# Side-chain substitutions in a minibinder against a DUF2190 protein

A phenylalanine stands out at this site on the DUF2190 domain-containing protein from Enterobacterales, its greasy ring sharing a small surface with glycines and acidic side chains. The designs compared here were variants of a helical, 81-residue minibinder facing that surface. All structures and binding effects were computed rather than measured.

Target sequence: MNIPGLITGSRAEGDIVARSLVNHSTEEGFSAQAIDGSKLIIGVTTLVPASDGEVFDIIRSGLALVSYGADVALGDPLTANADGFAVPAAAGDWFIGYAEVPGTEGDIGSVWINPGQLAATTP

Starting binder: SNMSLKERILLILMYADNLAWIRAKRQKGPLSDEEIKRYFDEALERKLQSNGVSLSEVKEEDYQSAREEFLYKMAKYQAAQ

Most starting contacts came from the binder's first helix. Met14 and Tyr15 lay against target Ile108, Asn18 hydrogen-bonded to target Ser67 and Gly106, and Trp21 and Ile22 covered that phenylalanine, Phe85. Binder Lys25 and Arg26 paired with target Asp83 and Glu105, respectively, while Lys47 reached from the second helix to target Asp107.

Each candidate was built on and compared with the reference, meaning the best design up to that point.

## N18R and K47R

The first candidate put arginine at binder positions 18 and 47, and the predicted effect was strongly negative. Asn18 had hydrogen-bonded to target Ser67 and the Gly106 backbone, while Lys47 had engaged target Thr104, Glu105 and Asp107. No reliable pose emerged. Arginine may have been too bulky at either position, but the two substitutions could not be judged separately.

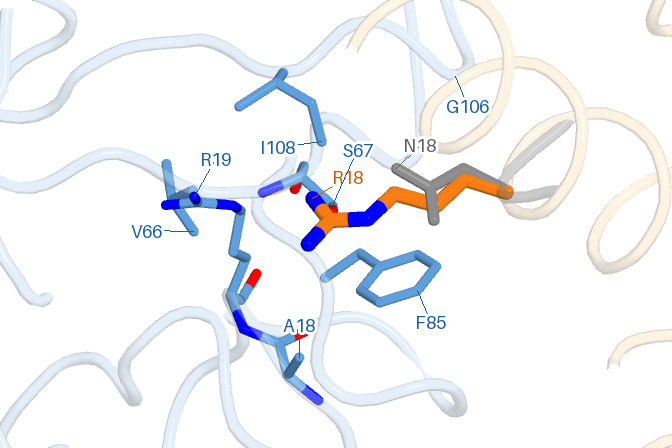
N18R overlaid on the reference pose, with the old side chain in gray, the new one in orange and target residues, including Ser67, Phe85 and Gly106, in blue. Dashes in these pictures mark polar contacts in a single prediction; the description keeps to bonds found in a majority of the models.

## Y15N and L19V

Pairing Y15N with L19V in the first helix had a large negative predicted effect. Binder Tyr15 had rested against target Asp107 and Ile108, and Leu19 against target Glu105. Both replacements were smaller and plausibly covered less of the target, though the complex was too uncertain to show this.

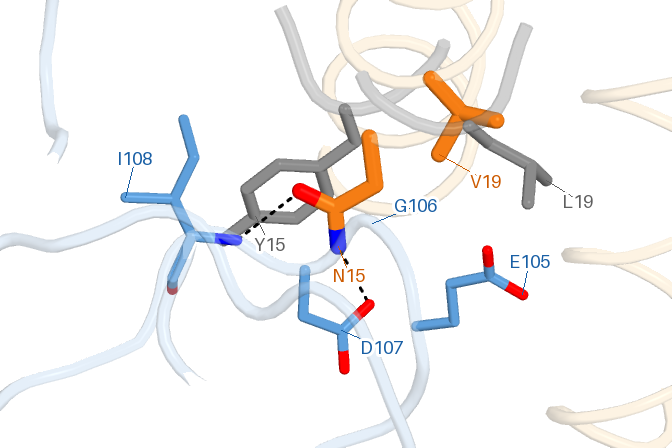
Y15N and L19V beside target Glu105, Gly106, Asp107 and Ile108.

## I22E and K25R

For I22E with K25R, the prediction was sharply negative. Binder Ile22 had touched target Phe85 and Glu105, and Lys25, a helical turn away, had formed a salt bridge with target Asp83. The candidate could not be placed with confidence. Since arginine preserved the positive charge, the new acid near Glu105 seemed the likelier cause, although this pair did not establish that.

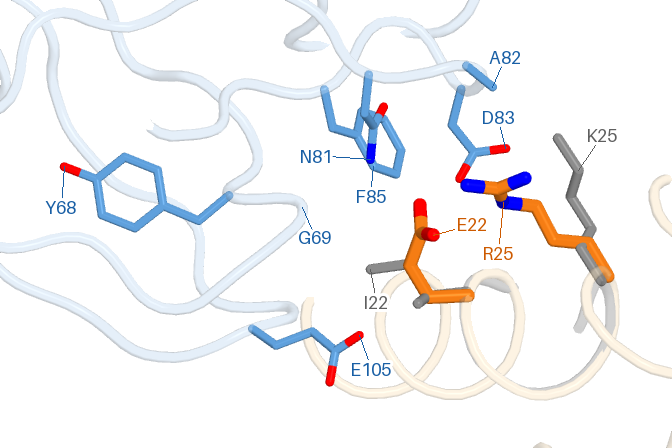
I22E and K25R overlaid on the reference pose, near target Asp83, Phe85 and Glu105.

## K47I

On its own, K47I in the second helix produced a strongly negative predicted effect. The binder's lysine had hydrogen-bonded to target Thr104 and the Glu105 backbone while pairing with Asp107. An isoleucine side chain offers neither charge nor hydrogen bonds, which probably explained why no convincing complex formed.

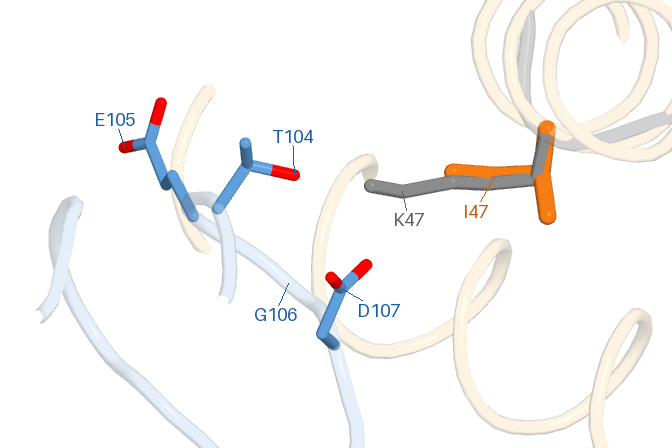
K47I superimposed on the reference pose beside target Thr104, Glu105 and Asp107.

## N18S

Shortening binder Asn18 to serine was also strongly negative in the prediction. The asparagine amide had linked target Ser67 with the backbone of Gly106. Serine can hydrogen-bond too, but its short side chain presumably could not span both partners, and the binder's placement became uncertain.

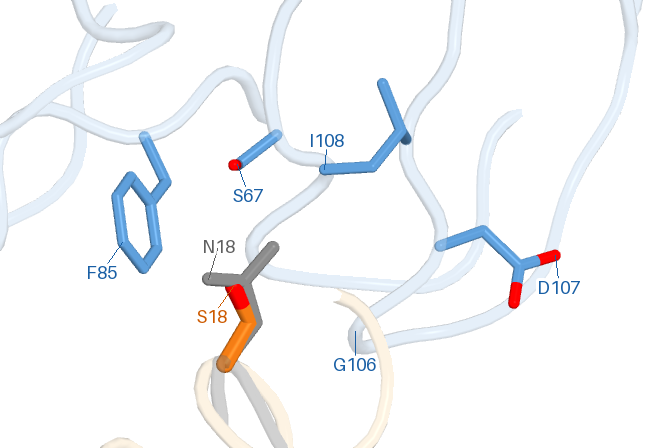
N18S on the reference pose, with target Ser67, Phe85 and Gly106.

## K47N

The predicted effect of K47N was large and negative. No dependable pose showed what became of binder Lys47's links to target Thr104, Glu105 and Asp107. Asparagine is polar but short and neutral, so the result suggested that this position needed reach, positive charge or both.

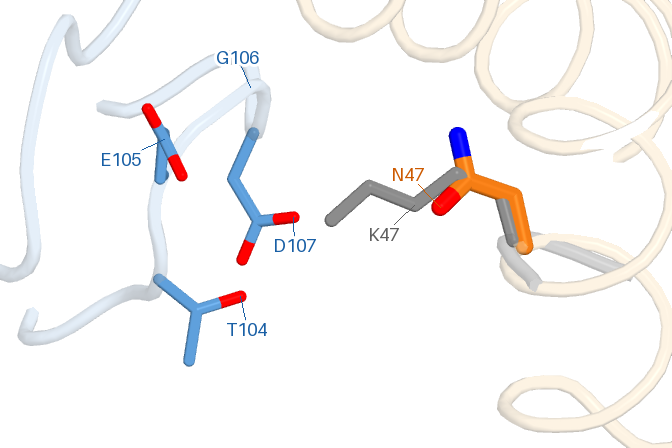
K47N laid over the reference pose near target Thr104, Glu105 and Asp107.

## I22K

Lysine in place of binder Ile22 gave a heavily negative predicted effect. A positive charge might have seemed suitable near target Glu105, but isoleucine had also pressed against target Phe85. With no trustworthy pose to inspect, the loss of that compact hydrophobic contact was a plausible explanation.

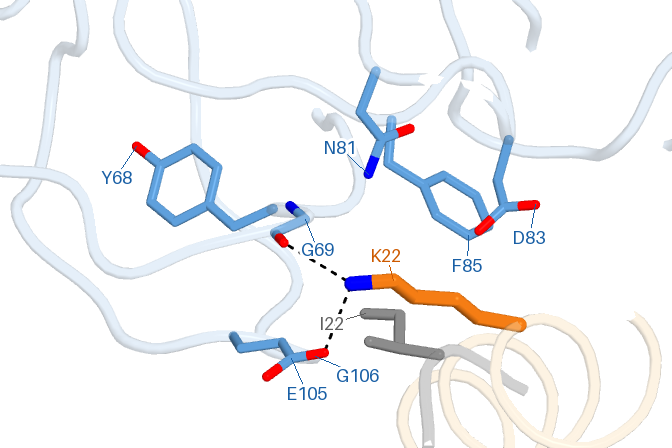
I22K among target Gly69, Asp83, Phe85 and Glu105.

## S50E

Glutamate in place of binder Ser50, on the second helix, had a strongly positive predicted effect. Serine had made no consistent contact, whereas the longer glutamate lay against target Thr104 and hydrogen-bonded to it. It also brought a negative charge close to target Asp107, a cost that the new contact apparently outweighed. S50E was carried forward as the new reference.

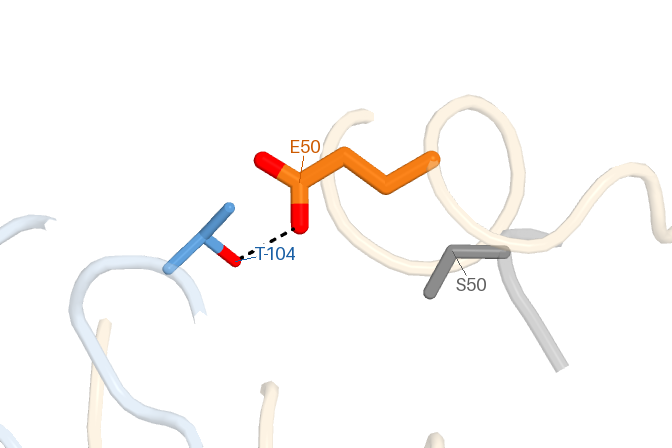
S50E next to target Thr104.

## Y15A and A75N

Combining Y15A with A75N yielded a positive predicted effect. Binder Tyr15 had leaned on target Asp107 and Ile108, while alanine only grazed Gly106 and Asp107. Position 75, in the third helix, had no lasting target contact before or after. Elsewhere, binder Asn18 gained contact with target Phe85, and binder Arg23 lost a salt bridge to target Glu105.

Removing the bulky ring may have let the first helix settle differently, but neither substitution was tested alone. Both joined S50E in the reference.

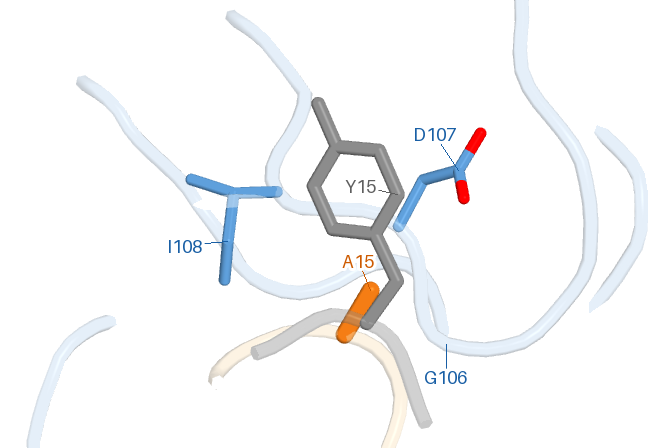
Y15A alongside target Gly106, Asp107 and Ile108.

## I22H

With I22H, the predicted effect was strongly negative. In the updated reference, binder Ile22 had nestled among target Gly69, Phe85 and Glu105. Histidine's flat, polar ring probably fitted that space poorly, although no well-defined complex was available to confirm it.

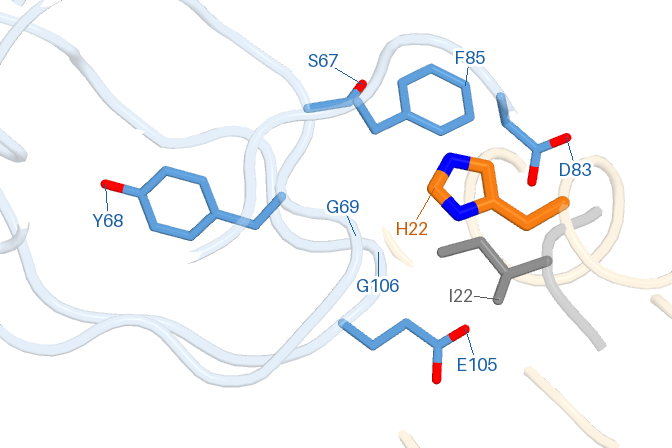
I22H with target Gly69, Phe85 and Glu105.

## K25M

Changing binder Lys25 to methionine brought a large negative predicted effect. Lysine had both touched target Asp83 and formed a salt bridge with it, and the candidate had no reliable placement. Because methionine is also long and flexible but carries no charge, the result pointed to the salt bridge as the important feature.

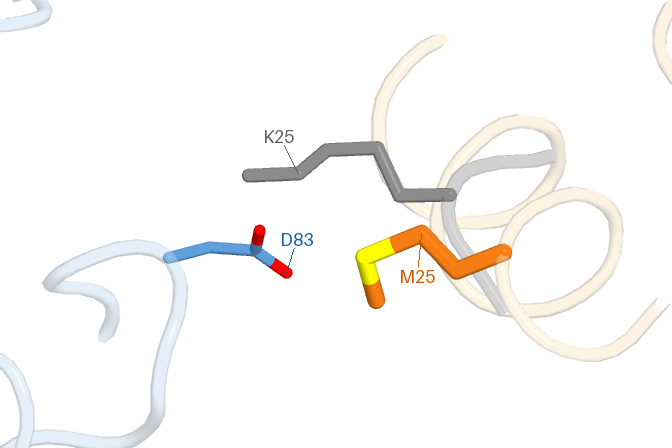
K25M overlaid on the reference pose beside target Asp83.

## I22N

The I22N substitution was negative in the prediction, though less severely than the other changes at this position. Isoleucine's packing against target Gly69, Phe85 and Glu105 gave way to glancing contacts with those residues and their neighbors. Binder Glu50 also stopped packing against target Thor104. Asparagine seemed small enough to fit but too polar to replace the hydrophobic contact.

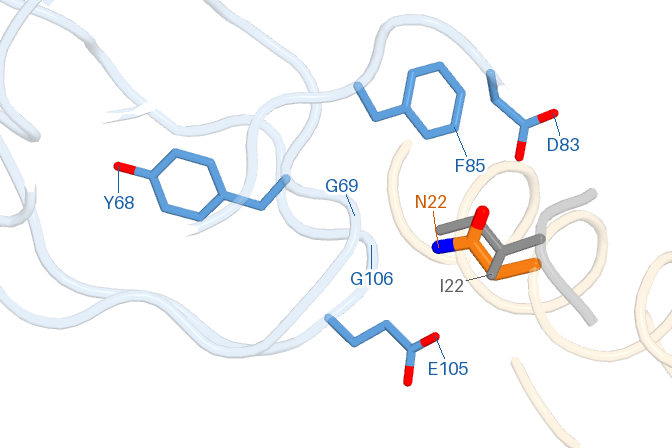
I22N surrounded by target Tyr68, Gly69, Asp83, Phe85, Glu105 and Gly106.

## I22E

Tested alone, I22E had a strongly negative predicted effect. It exchanged the binder's hydrophobic contact with target Gly69, Phe85 and Glu105 for a charged group, and no credible pose remained. Repulsion from Glu105 may have contributed, but lysine had also fared badly, which suggested a broader intolerance of polar side chains here.

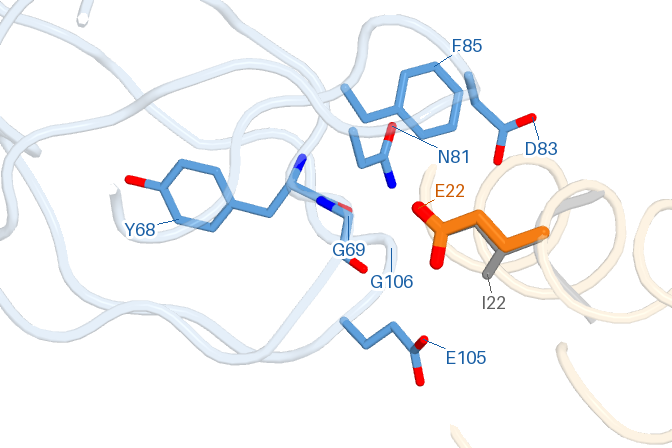
I22E on the reference pose, near target Gly69, Asp83, Phe85 and Glu105.

## N18Q

Lengthening binder Asn18 to glutamine proved sharply negative in the prediction. Asparagine had fitted against target Phe85 and Gly106 while hydrogen-bonding to Ser67 and the Gly106 backbone. Glutamine kept the amide, yet the binder's position was left unresolved. Together with the serine result, this implied a need for precise side-chain length.

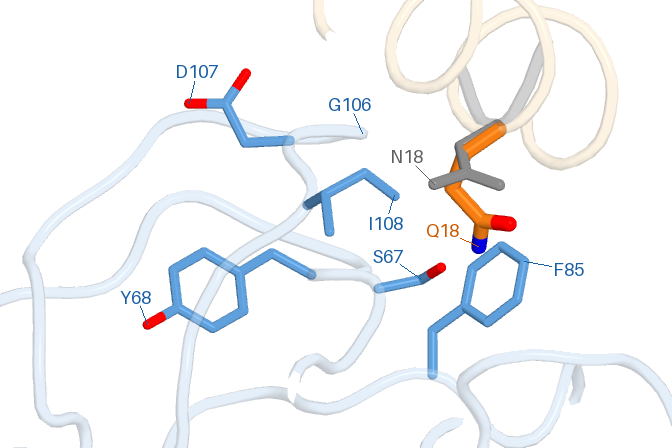
N18Q superimposed on the reference pose with target Ser67, Phe85 and Gly106.

## R26L and K47R

A large negative predicted effect followed from R26L with K47R. Binder Arg26's salt bridge to target Glu105 disappeared, and leucine made no stable contact in its place. Arg47 kept the pairing with target Asp107 but hydrogen-bonded to the Gly106 backbone instead of Thr104 and the Glu105 backbone.

The binder also shifted. Its Leu11, Met14 and Lys76 picked up target Leu65, Leu47 and Asp15, respectively, while its Leu19 lost target Glu105 and its Ile22 lost target Gly69 and Phe85. The new contacts apparently did not compensate, and each substitution's share remained unclear.

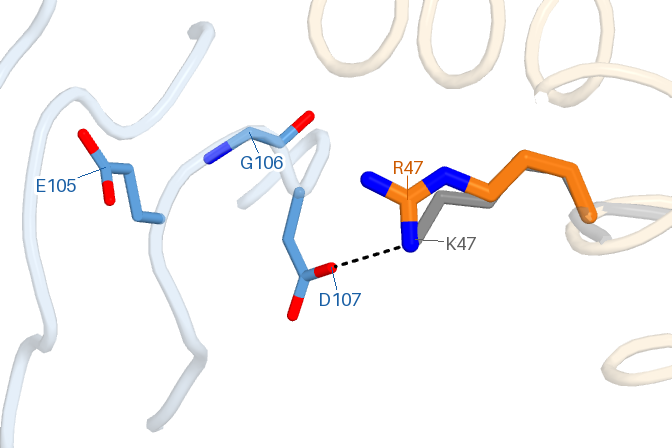
K47R near target Glu105, Gly106 and Asp107, with the reference binder laid onto the candidate's pose.

## K47S

Serine at binder position 47 was strongly negative in its predicted effect. It kept none of lysine's contacts with the target stretch from Thr104 to Asp107. Binder Glu50 lost its hold on target Thr104 as well, although binder Lys76 gained a salt bridge to target Asp15. Lys47 may therefore have helped position Glu50, a turn along the same helix.

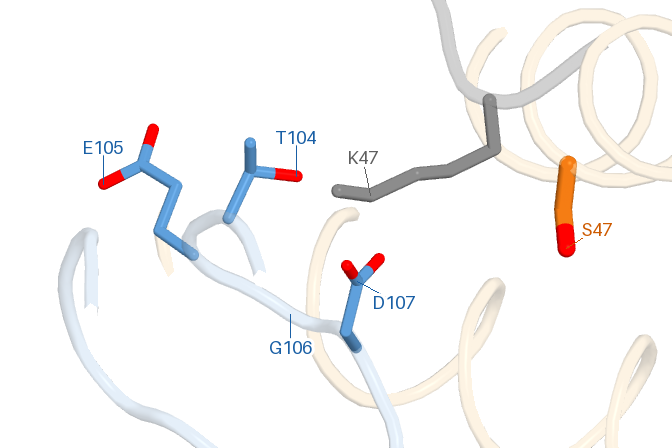
K47S beside target Thr104, Glu105, Gly106 and Asp107.

## A15N and L19N

Introducing A15N and L19N together gave a strongly negative predicted effect. Binder Ala15 had only brushed target Gly106 and Asp107, while Leu19 had lain against target Glu105. Crowding at position 15 or lost packing at 19 could have been responsible, but the pose was too doubtful to tell.

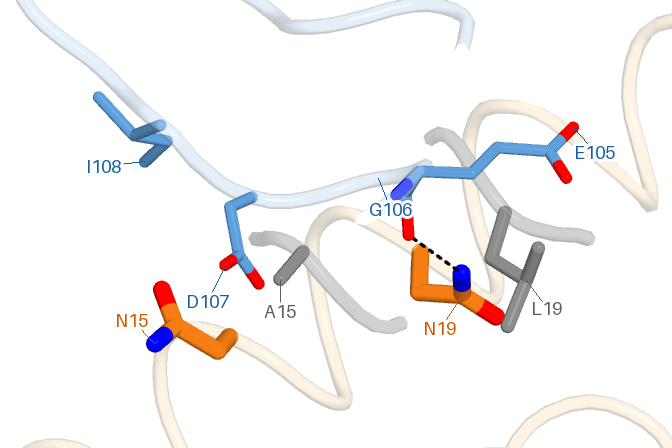
A15N and L19N with target Glu105, Gly106, Asp107 and Ile108.

## N18S and K25L

For N18S combined with K25L, the predicted effect was large and negative. The binder gave up both the amide that had linked target Ser67 to Gly106 and the charge that had paired with target Asp83. No reliable complex emerged, in line with the separate results for N18S and K25M.

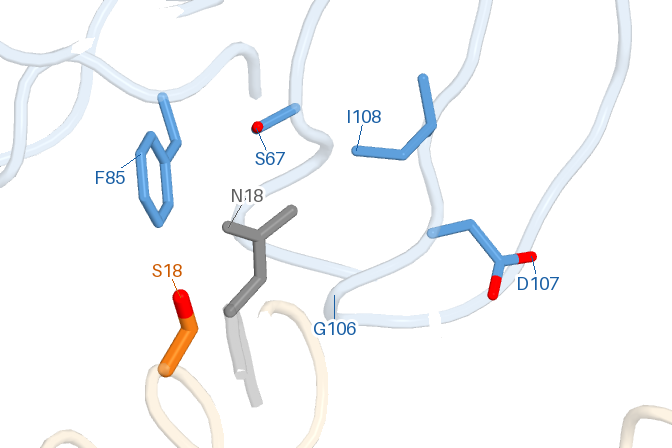
N18S overlaid on the reference pose near target Ser67, Phe85 and Gly106.

## The best design: Y15A, S50E and A75N

The top-ranked design carried Y15A, S50E and A75N. Their combined predicted effect relative to the start was strongly positive, and the interface was modelled with confidence.

Final binder: SNMSLKERILLILMAADNLAWIRAKRQKGPLSDEEIKRYFDEALERKLQENGVSLSEVKEEDYQSAREEFLYKMNKYQAAQ

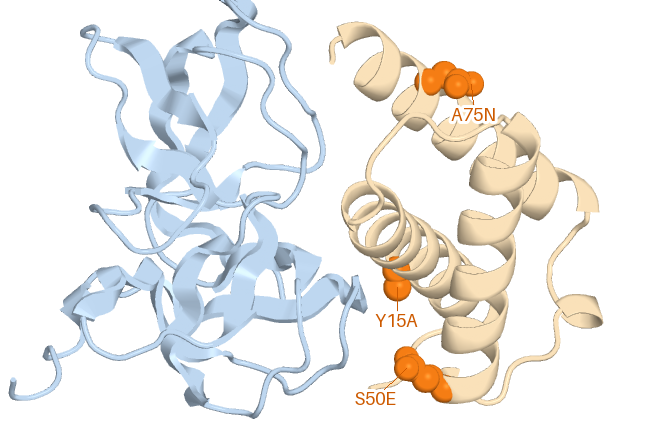
The whole final complex, with the target in pale blue, the binder in pale orange and the side chains that differ from the start as orange spheres.

## What this target wanted from a binder

At the center of the interface, the predictions favored asparagine at binder position 18, linking target Ser67 and Gly106, and hydrophobic isoleucine at 22, against target Phe85. Around them, they favored lysine at 25 for target Asp83, lysine at 47 for the target's Thr104 to Asp107 stretch, and glutamate at 50 to reach Thr104.

Binder Leu11, Met14, Leu19 and Trp21 added packing, and Arg26 paired with target Glu105, though none was tested alone. Alanine at 15 was favored in combination with A75N.

The changes to avoid, according to the predictions, were a shorter or longer side chain at 18, a polar or charged one at 22, and removal of the positive charge at 25 or 47.